Designing a minibinder against a BFN domain-containing protein

The target is a BFN domain-containing protein from Actinomycetota.

Target sequence: MIEMKIINVQEVLPTNVPVVILQEESGNRLLPIFIGRPEATAIGLSLANQDPPRPMTHDLLATIVELLGFKVERIEITELREKTFFADIYFRGPNGVEVVSSRPSDALAIAVRTGATIYADEGVMDQASYLAEEEDTLSETQIDDFRDFLDSVNPDDFA

Starting binder: PSLEEKAEEMYEFLRRFFKKVGKKKLAKIVEELYEEYKKGGKSPEEVIELMYGESLSFLAVLEYRRRRR

Predicted complex (target, then binder):
């Protein structure tokens, strides 16, 4: 398991698909994970230290966990099966550790609220990571052509 | 266009683009996905979504790196 931190939550233009980007705490690999917009908002607000007027779902989850006497110890991004990432949430409770399977988006939203440590499996990193620093030889025209192409082949437009 | 035509269009563009810009790992992934589809191991919908996902991951990281400049 490799310790990770959330370094960015952004939409990928032109598709506007939300993505969370994780980076190794002690390395230079990035892990992009595509997430839903509600989860992206939840993570983004927490990273910006913004408190909504009413608790959001992930705020409520963290409060309930604490009320029941549990602490969110860590999350682990455990597997990538094709395009789907899987995660586990580790709760420290009165009778030991309980593990709950979760979407990475929810697990990450909980982690940012509770301070739980984030881990990724080495196999997940091997399959899906990128170098944080890499010489980029692409021109703005090449990047624009790529974006335009992706916009033209968006799977949602063919449904 | 049909899903089969869309899959072929995506494969041709992505393979050429990734090779042109020196992304050999990504080009190989796209080639392997398309080969599996042609052998009947994946549906056109599956291969389209997988190639699209690879492309979005590349673009997300590219945009992140460029914002740091």
């Amino acid at each position: 398991m490799i310790e990770m931190k959330i370094i960015n939550v952004q939409e990928v233009l032109p598709t506007n698909v939300p993505v969370v980007i994780l980076q190794e705490e002690s390395g230079n690999r990035l892990l992009p994970i595509f997430i839903g917009r509600p989860e992206a908002t939840a993570i983004g607000l927490s990273l910006a230290n913004q408190d909504p007027p009413r608790p959001m779902t992930h705020d409520l989850l963290a409060t309930i966990v604490e009320l029941l006497g549990f602490k969110v110890e860590r999350i682990e991004i455990t597997e990538l099966r094709e395009k789907t990432f899987f995660a586990d949430i580790y709760f420290r409770g009165p009778n030991g550790v309980e593990v709950v399977s979760s979407r990475p988006s929810d697990a990450l939203a909980i982690a940012v609220r509770t301070g739980a440590t984030i881990y990724a499996d080495e196999g997940v990193m091997d399959q899906a990571s990128y170098l944080a620093e890499e010489e980029d030889t692409l021109s703005e025209t090449q990047i624009d052509d790529f974006r335009d192409f992706l916009d033209s082949v968006n799977p949602d437009d063919f449904a | 266009p049909s899903l089969e035509e869309k899959a072929e269009e995506m494969y041709e563009f992505l393979r050429r683009f990734f090779k042109k810009v020196g992304k050999k790992k990504l080009a190989k992934i796209v080639e392997e996905l398309y080969e599996e589809y042609k052998k009947g191991g994946k549906s056109p919908e599956e291969v389209i979504e997988l190639m699209y996902g690879e492309s979005l991951s590349f673009l997300a990281v590219l945009e992140y790196r460029r914002r740091r400049r």

All structures and all gains or losses in binding are computed predictions, untested by experiment.

1. The first round is F13Y+K42R+R67K. Binder Phe13 lies against target Phe146 and Phe149, Lys42 pairs with target Glu82, and Arg67 grazes the surface. Predicted affinity is essentially unchanged, so the starting binder remains the parent sequence. Tyr13 retains only the Phe149 contact, Arg42 keeps the salt bridge, and Lys67 has no steady partner. These conservative mutations probably preserve the chemistry that matters.

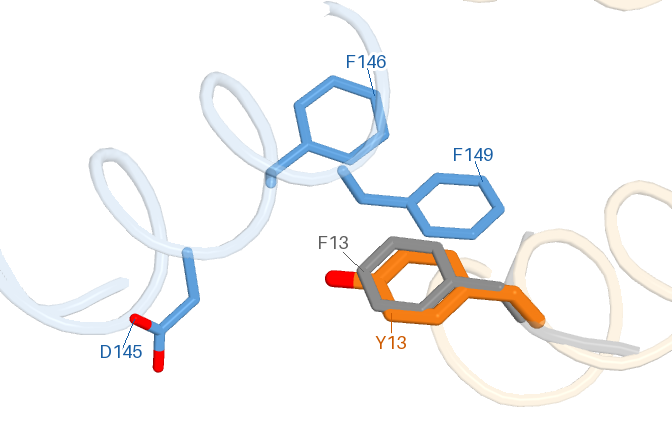
F13Y beside target Phe146 and Phe149, with the old side chain gray, the new one orange and target residues blue. These views use one predicted model apiece and draw its polar contacts as dashes; the description keeps to bonds found in a majority of the models.

2. In E54Q+F58L, Glu54 skims target Tyr130, while Phe58 hydrogen-bonds to it through the binder backbone and touches target Leu138 and Phe146. Predicted affinity holds level, and the parent sequence stays. Leu58 keeps the bond and Phe146, trading Leu138 for packing against Tyr130, so a smaller hydrophobic side chain seems adequate.

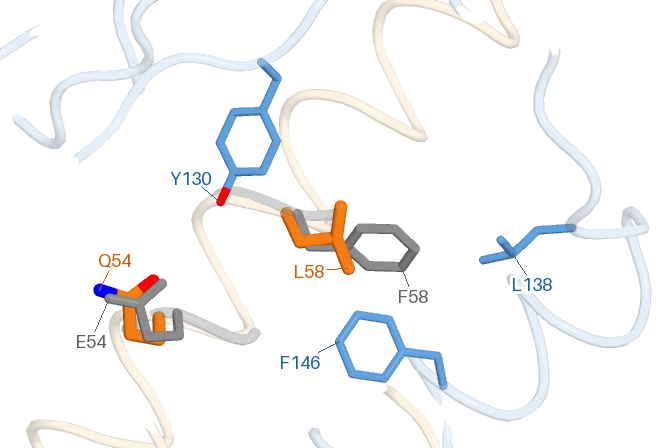
F58L and E54Q with target Tyr130, Leu138 and Phe146.

3. K23Q+Y52F+E54Q revisits Glu54 and alters Lys23, paired with target Glu134, and Tyr52, nestled among target Thr15, Leu150 and Val153 to Pro155. There is no real change in predicted affinity. Phe52 keeps those neighbours, suggesting that the ring does most of the work. Gln23 loses the salt bridge, while Gln54 hydrogen-bonds to target Tyr130.

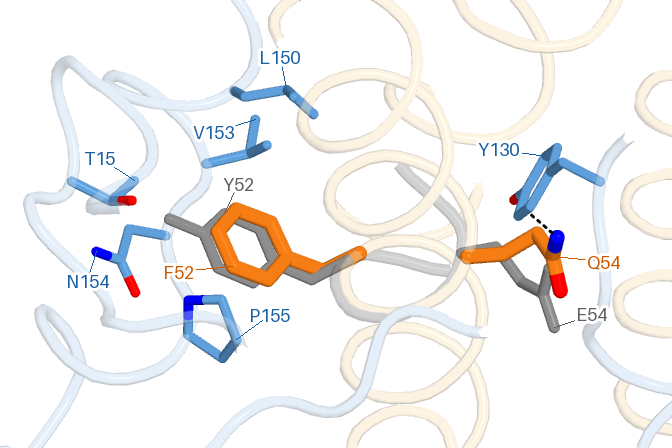
Y52F and E54Q with target Thr15, Tyr130, Leo150 and Pro155.

4. F17W+V61W enlarges Phe17, which touches target Leu138, Gln142 and Phe146, and Val61, which meets target Pro32 and Tyr130. Predicted affinity decreases. Trp17 keeps its partners, but Trp61 leaves Pro32 for target Glu134 and the Leu131 backbone. Binder Arg65 loses its salt bridge and original hydrogen bond there, so the bulky indole may be displacing it.

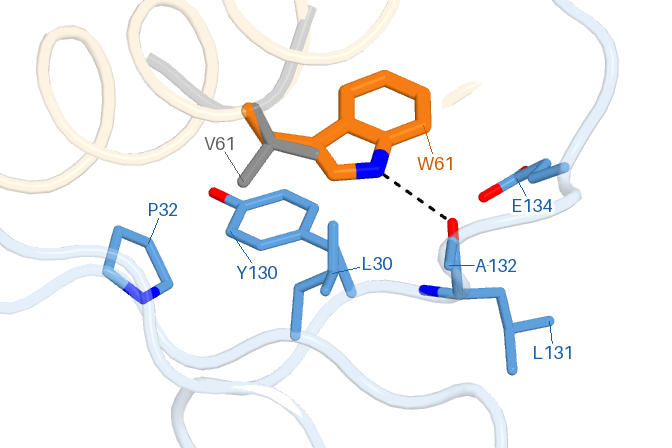
V61W among target Pro32, Tyr130, Leu131 and Glu134.

5. F17L+V21I+Y64H changes Phe17 along with Val21, against target Leu138, and Tyr64, against target Ile7, Asn8, Ile21 and Leu30. The result is lower predicted affinity. Leu17 reaches only target Phe146, His64 loses Asn8, and the Ile21 backbone of the binder bonds to target Thr137. Binder Leu14 and Phe18 also leave Phe146, making thinner hydrophobic packing a plausible cause.

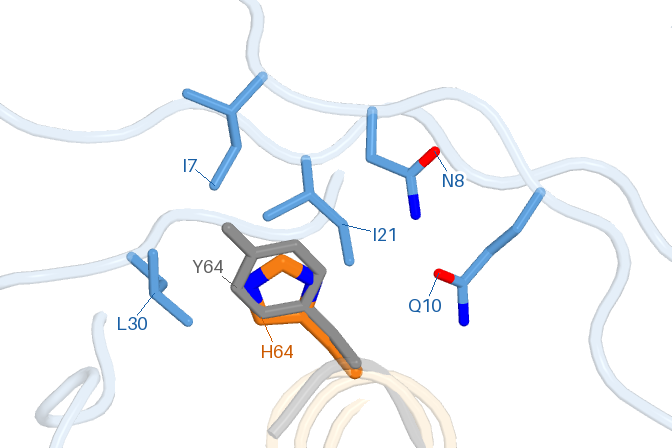
Y64H with target Ile7, Asn8, Ile21 and Leu30.

6. S57I+V61P replaces Ser57 and Val61, both on the binder's third helix and touching target Tyr130. Predicted affinity stays about the same. The binder shifts, with Ile57 still on Tyr130 and Pro61 now against target Ile7, Leu30 and Ala132. Proline usually strains a helix, but the new contacts may compensate.

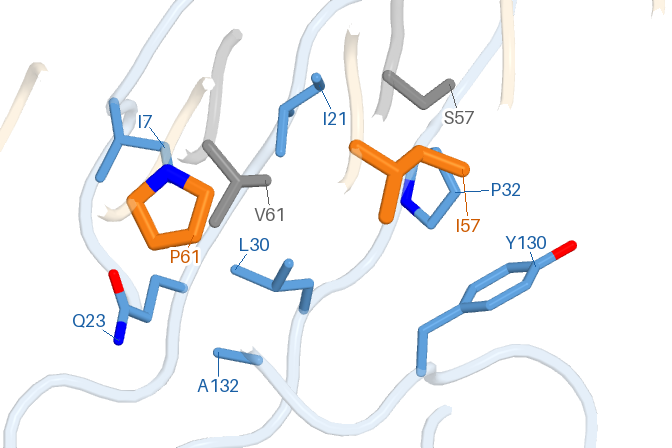
V61P and S57I with target Ile7, Leu30, Tyr130 and Ala132.

7. F17V+K20S shortens Phe17 and its first-helix neighbour Lys20, which only brushes target Gln142. Predicted affinity falls. Val17 holds target Phe146 but loses Leu138 and Gln142, and Ser20 makes no lasting contact. Since the lysine touches so little, the missing ring is the likelier cause.

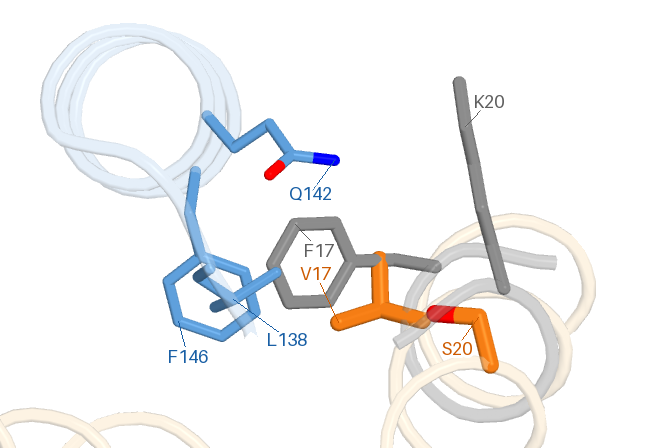
F17V and K20S near target Leu138, Gln142 and Phe146.

8. In F18P+R65K+R69K, Phe18 rests on target Phe146, Arg65 engages target Glu134 and the Leu131 backbone, and Arg69 pairs with target Asp136. Predicted affinity decreases sharply. The binder cannot be placed reliably, so its contacts are unknown. Proline may break the first helix, and lysine may not reproduce arginine's hydrogen bonding.

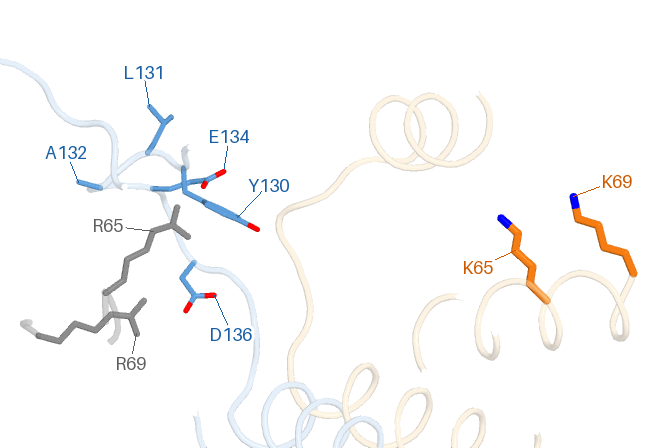
R65K and R69K overlaid on the parent pose, near target Leu131, Glu134 and Asp136.

9. F13L+L14A+Y52F trims Phe13 and Leu14, both against target Phe146, and removes the Tyr52 hydroxyl. This lowers predicted affinity. Leu13 touches only target Phe149, Ala14 falls out of contact, and Phe52 loses target Val153. Because Y52F is tolerated in round 3, reduced bulk on the first helix is the stronger suspect.

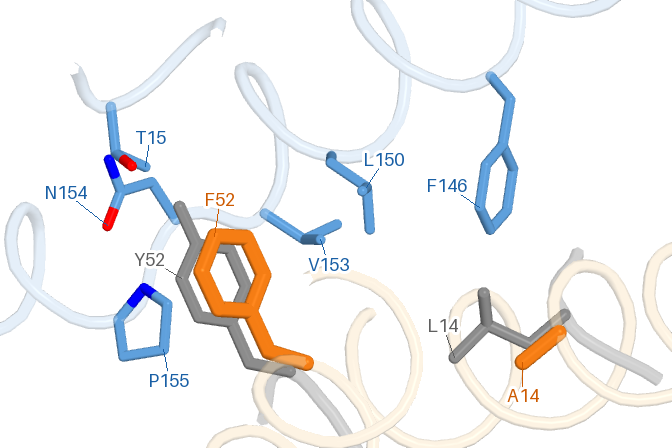
Y52F and L14A with target Phe146, Leu150, Val153 and Pro155.

10. L50N+Y64H+R67Q alters Leu50, against target Glu82 and Lys83, Tyr64 on the target's strands, and the peripheral Arg67. Predicted affinity hardly moves. Asn50 keeps Lys83, Gln67 stays peripheral, and His64 loses target Leu30 but hydrogen-bonds to target Asn8, perhaps an even trade. The parent sequence is still the starting binder.

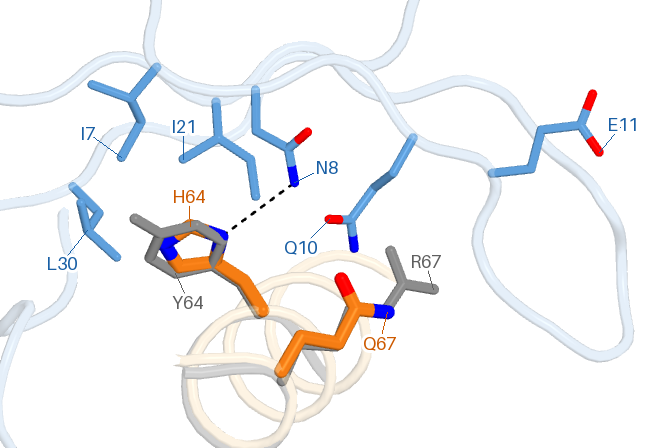
Y64H and R67Q with target Ile7, Asn8, Gln10 and Leu30.

11. M10L+F13Y+K25R changes Met10, against target Phe149 and Val153, the nearby Phe13, and Lys25, which skims target Asp126, Gln127 and Ser129. Predicted affinity increases, and this becomes the parent sequence. Leu10 and Tyr13 touch Phe149, while Arg25 hydrogen-bonds to the backbone of Gln127 and Ser129. That guanidinium anchor is a likely contributor, though it is not tested alone and binder Tyr52 also gains a bond to the target Leu150 backbone.

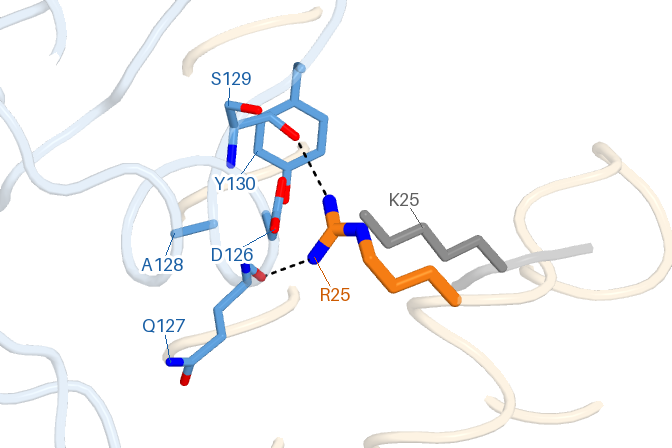
K25R beside target Asp126, Gln127 and Ser129.

12. K6I+K23E replaces Lys6, against target Phe158, and Lys23, paired with target Glu134. Predicted affinity rises, and both mutations join the parent sequence. Ile6 keeps Phe158, plausibly a better match for that nonpolar ring. Glu23 gives up the salt bridge and only grazes target Tyr130, while binder Arg25 settles against target Gln127 and Ala128. Either mutation could be responsible.

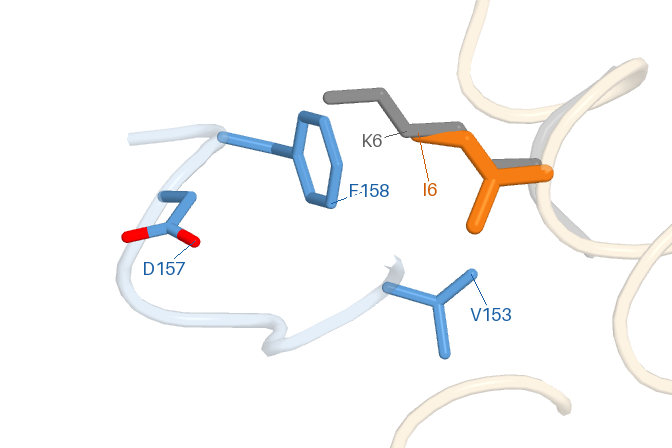
K6I with target Val153, Asp157 and Phe158.

13. R25M+E63T changes Arg25, bonded to the target backbone, and Glu63, paired with target Arg147. A large decrease in predicted affinity follows, with no dependable model of the complex. Methionine cannot donate arginine's hydrogen bonds and threonine lacks glutamate's charge, so one or both polar anchors probably matter.

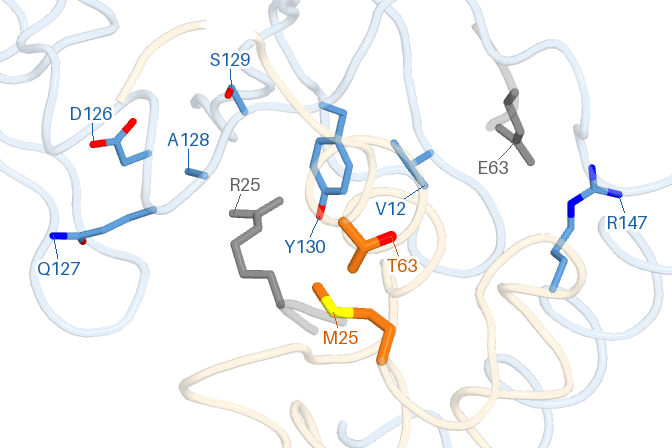
R25M and E63T overlaid on the parent pose, near target Gln127, Ser129 and Arg147.

14. In L10Y+I48M, Leu10 touches target Phe149 and Ile48 touches target Pro155. Predicted affinity drops. Tyr10 adds packing and a backbone hydrogen bond at target Val153, and Met48 moves to target Phe158. Binder Tyr52 loses Val153 and its bond to target Leu150, suggesting that the tyrosines compete for space.

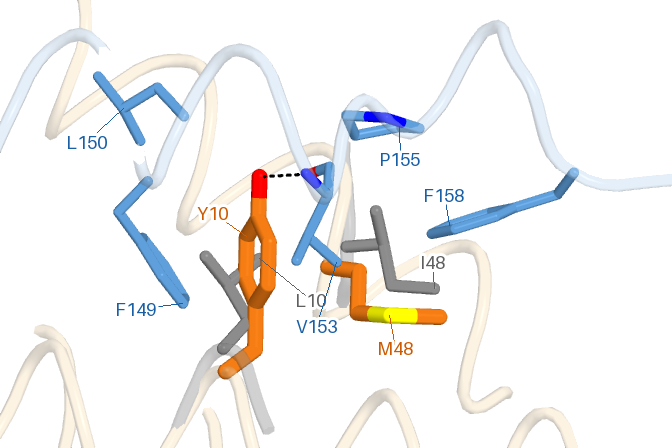
L10Y and I48M among target Phe149, Val153, Pro155 and Phe158.

15. I6L+L10I swaps isomers at Ile6, on target Phe158, and Leu10, on target Phe149. Predicted affinity is comparable, and the parent sequence stands. Leu6 adds target Val153, and Ile10 moves from Phe149 to Val153. Exact branching seems unimportant for this pair.

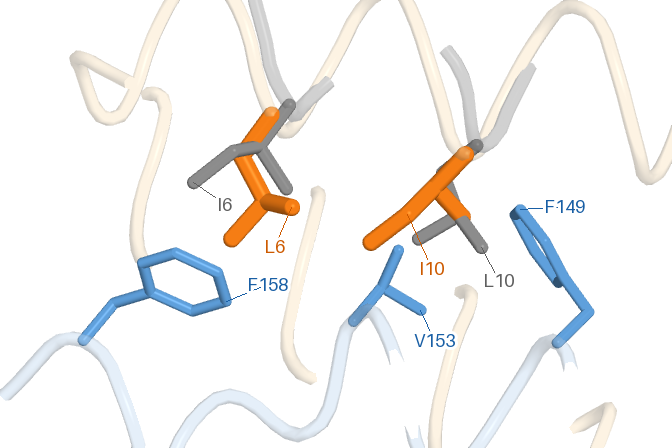
I6L and L10I with target Phe149, Val153 and Phe158.

16. L26A+L59Y alters Leu26, which brushes target Tyr130, and Leu59, seated among target Val12, Phe146 and Arg147. Predicted affinity decreases. Ala26 loses touch, while Tyr59 adds target Ile143 and Leu150. However, binder Phe58 leaves Phe146 and binder Ala60 loses its backbone bond to target Gln10, so the larger ring may wedge its neighbours away.

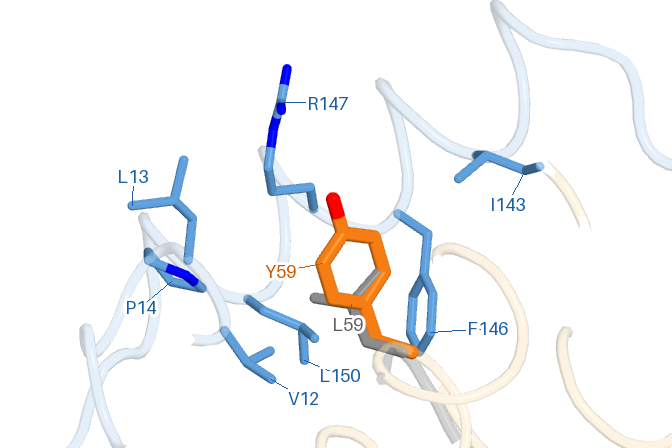
L59Y among target Val12, Ile143, Phe146, Arg147 and Leu150.

17. F17L+Y64K+R69K changes Phe17, on target Leu138 and Phe146, Tyr64 on the target's strands, and Arg69, now scarcely in contact. Predicted affinity declines. Leu17 keeps its partners and Lys69 remains marginal, but Lys64 loses target Asn8 and Leu30, and binder Ala60 leaves target Gln10 and Val19. A flexible, charged side chain probably suits this largely nonpolar patch poorly, though Leu17 may share the blame.

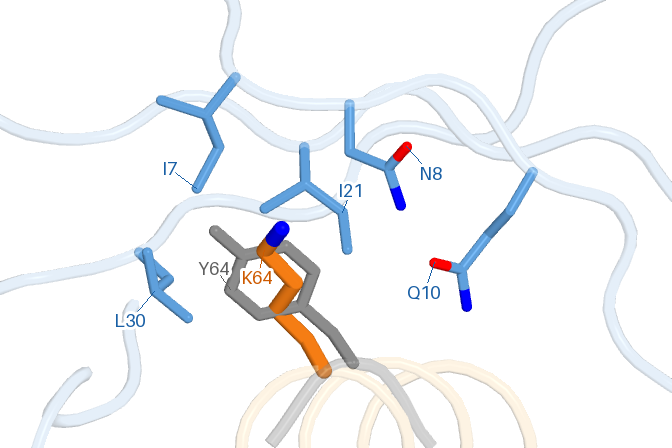
Y64K with target Ile7, Asn8, Ile21 and Leu30.

18. F17Y+L62S+R66Y alters Phe17 again, plus Leu62, against target Leu138, Ile143 and Phe146, and Arg66, paired with target Asp144 but close to target Arg147. Predicted affinity is about equal, so the parent sequence is retained. Tyr17 hydrogen-bonds to the target Gln142 backbone, Tyr66 bonds to target Glu140, and Ser62 keeps only Ile143. New bonds and relieved charge repulsion may offset the lost packing and salt bridge.

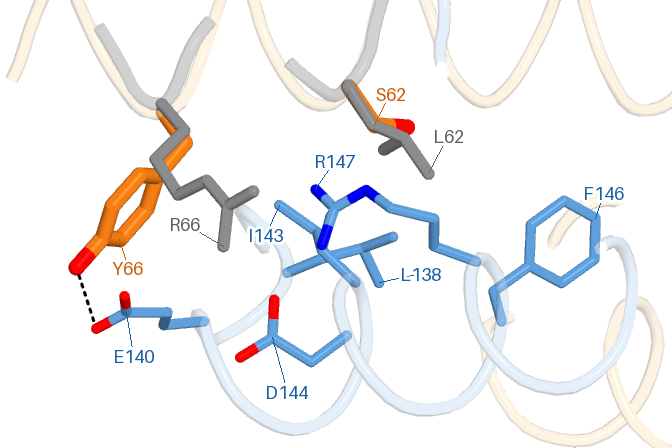
R66Y and L62S with target Glu140, Ile143, Asp144 and Arg147.

The best design comes from round 12 and carries K6I+M10L+F13Y+K23E+K25R, with predicted affinity far above that of the starting binder.

Final sequence: PSLEEIAEELYEYLRRFFKKVGEKRLAKIVEELYEEYKKGGKSPEEVIELMYGESLSFLAVLEYRRRRR

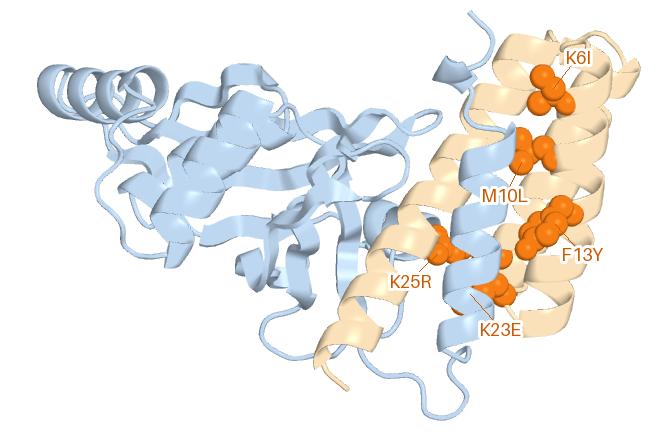
The final complex, with the target pale blue, the binder pale orange and side chains that differ from the start as orange spheres.

The predictions favor a broad hydrophobic face with polar anchors at its edges. On the binder's third helix, that means an aromatic ring at 52 near target Leu150 and Pro155, compact nonpolar residues at 56 and 59 to 61, a hydrophobic residue at 58, and a ring at 64 over target Ile7 and Ile21. On the first helix, they favor aliphatic side chains at 6 and 10 and phenylalanine or tyrosine at 13 and 17, covering target Phe146, Phe149 and Phe158. The favored binder anchors are Arg25 to the backbone of target Gln127 and Ser129, Glu63 to target Arg147, and Arg65 to target Leu131 and Glu134.

The predictions argue against removing those anchors, shrinking binder positions 13, 14 or 17, placing proline at 18 or lysine at 64, and putting large aromatics at 10, 59 or 61, even when they add contacts. Every round combines mutations, so each of these single-position preferences remains an inference.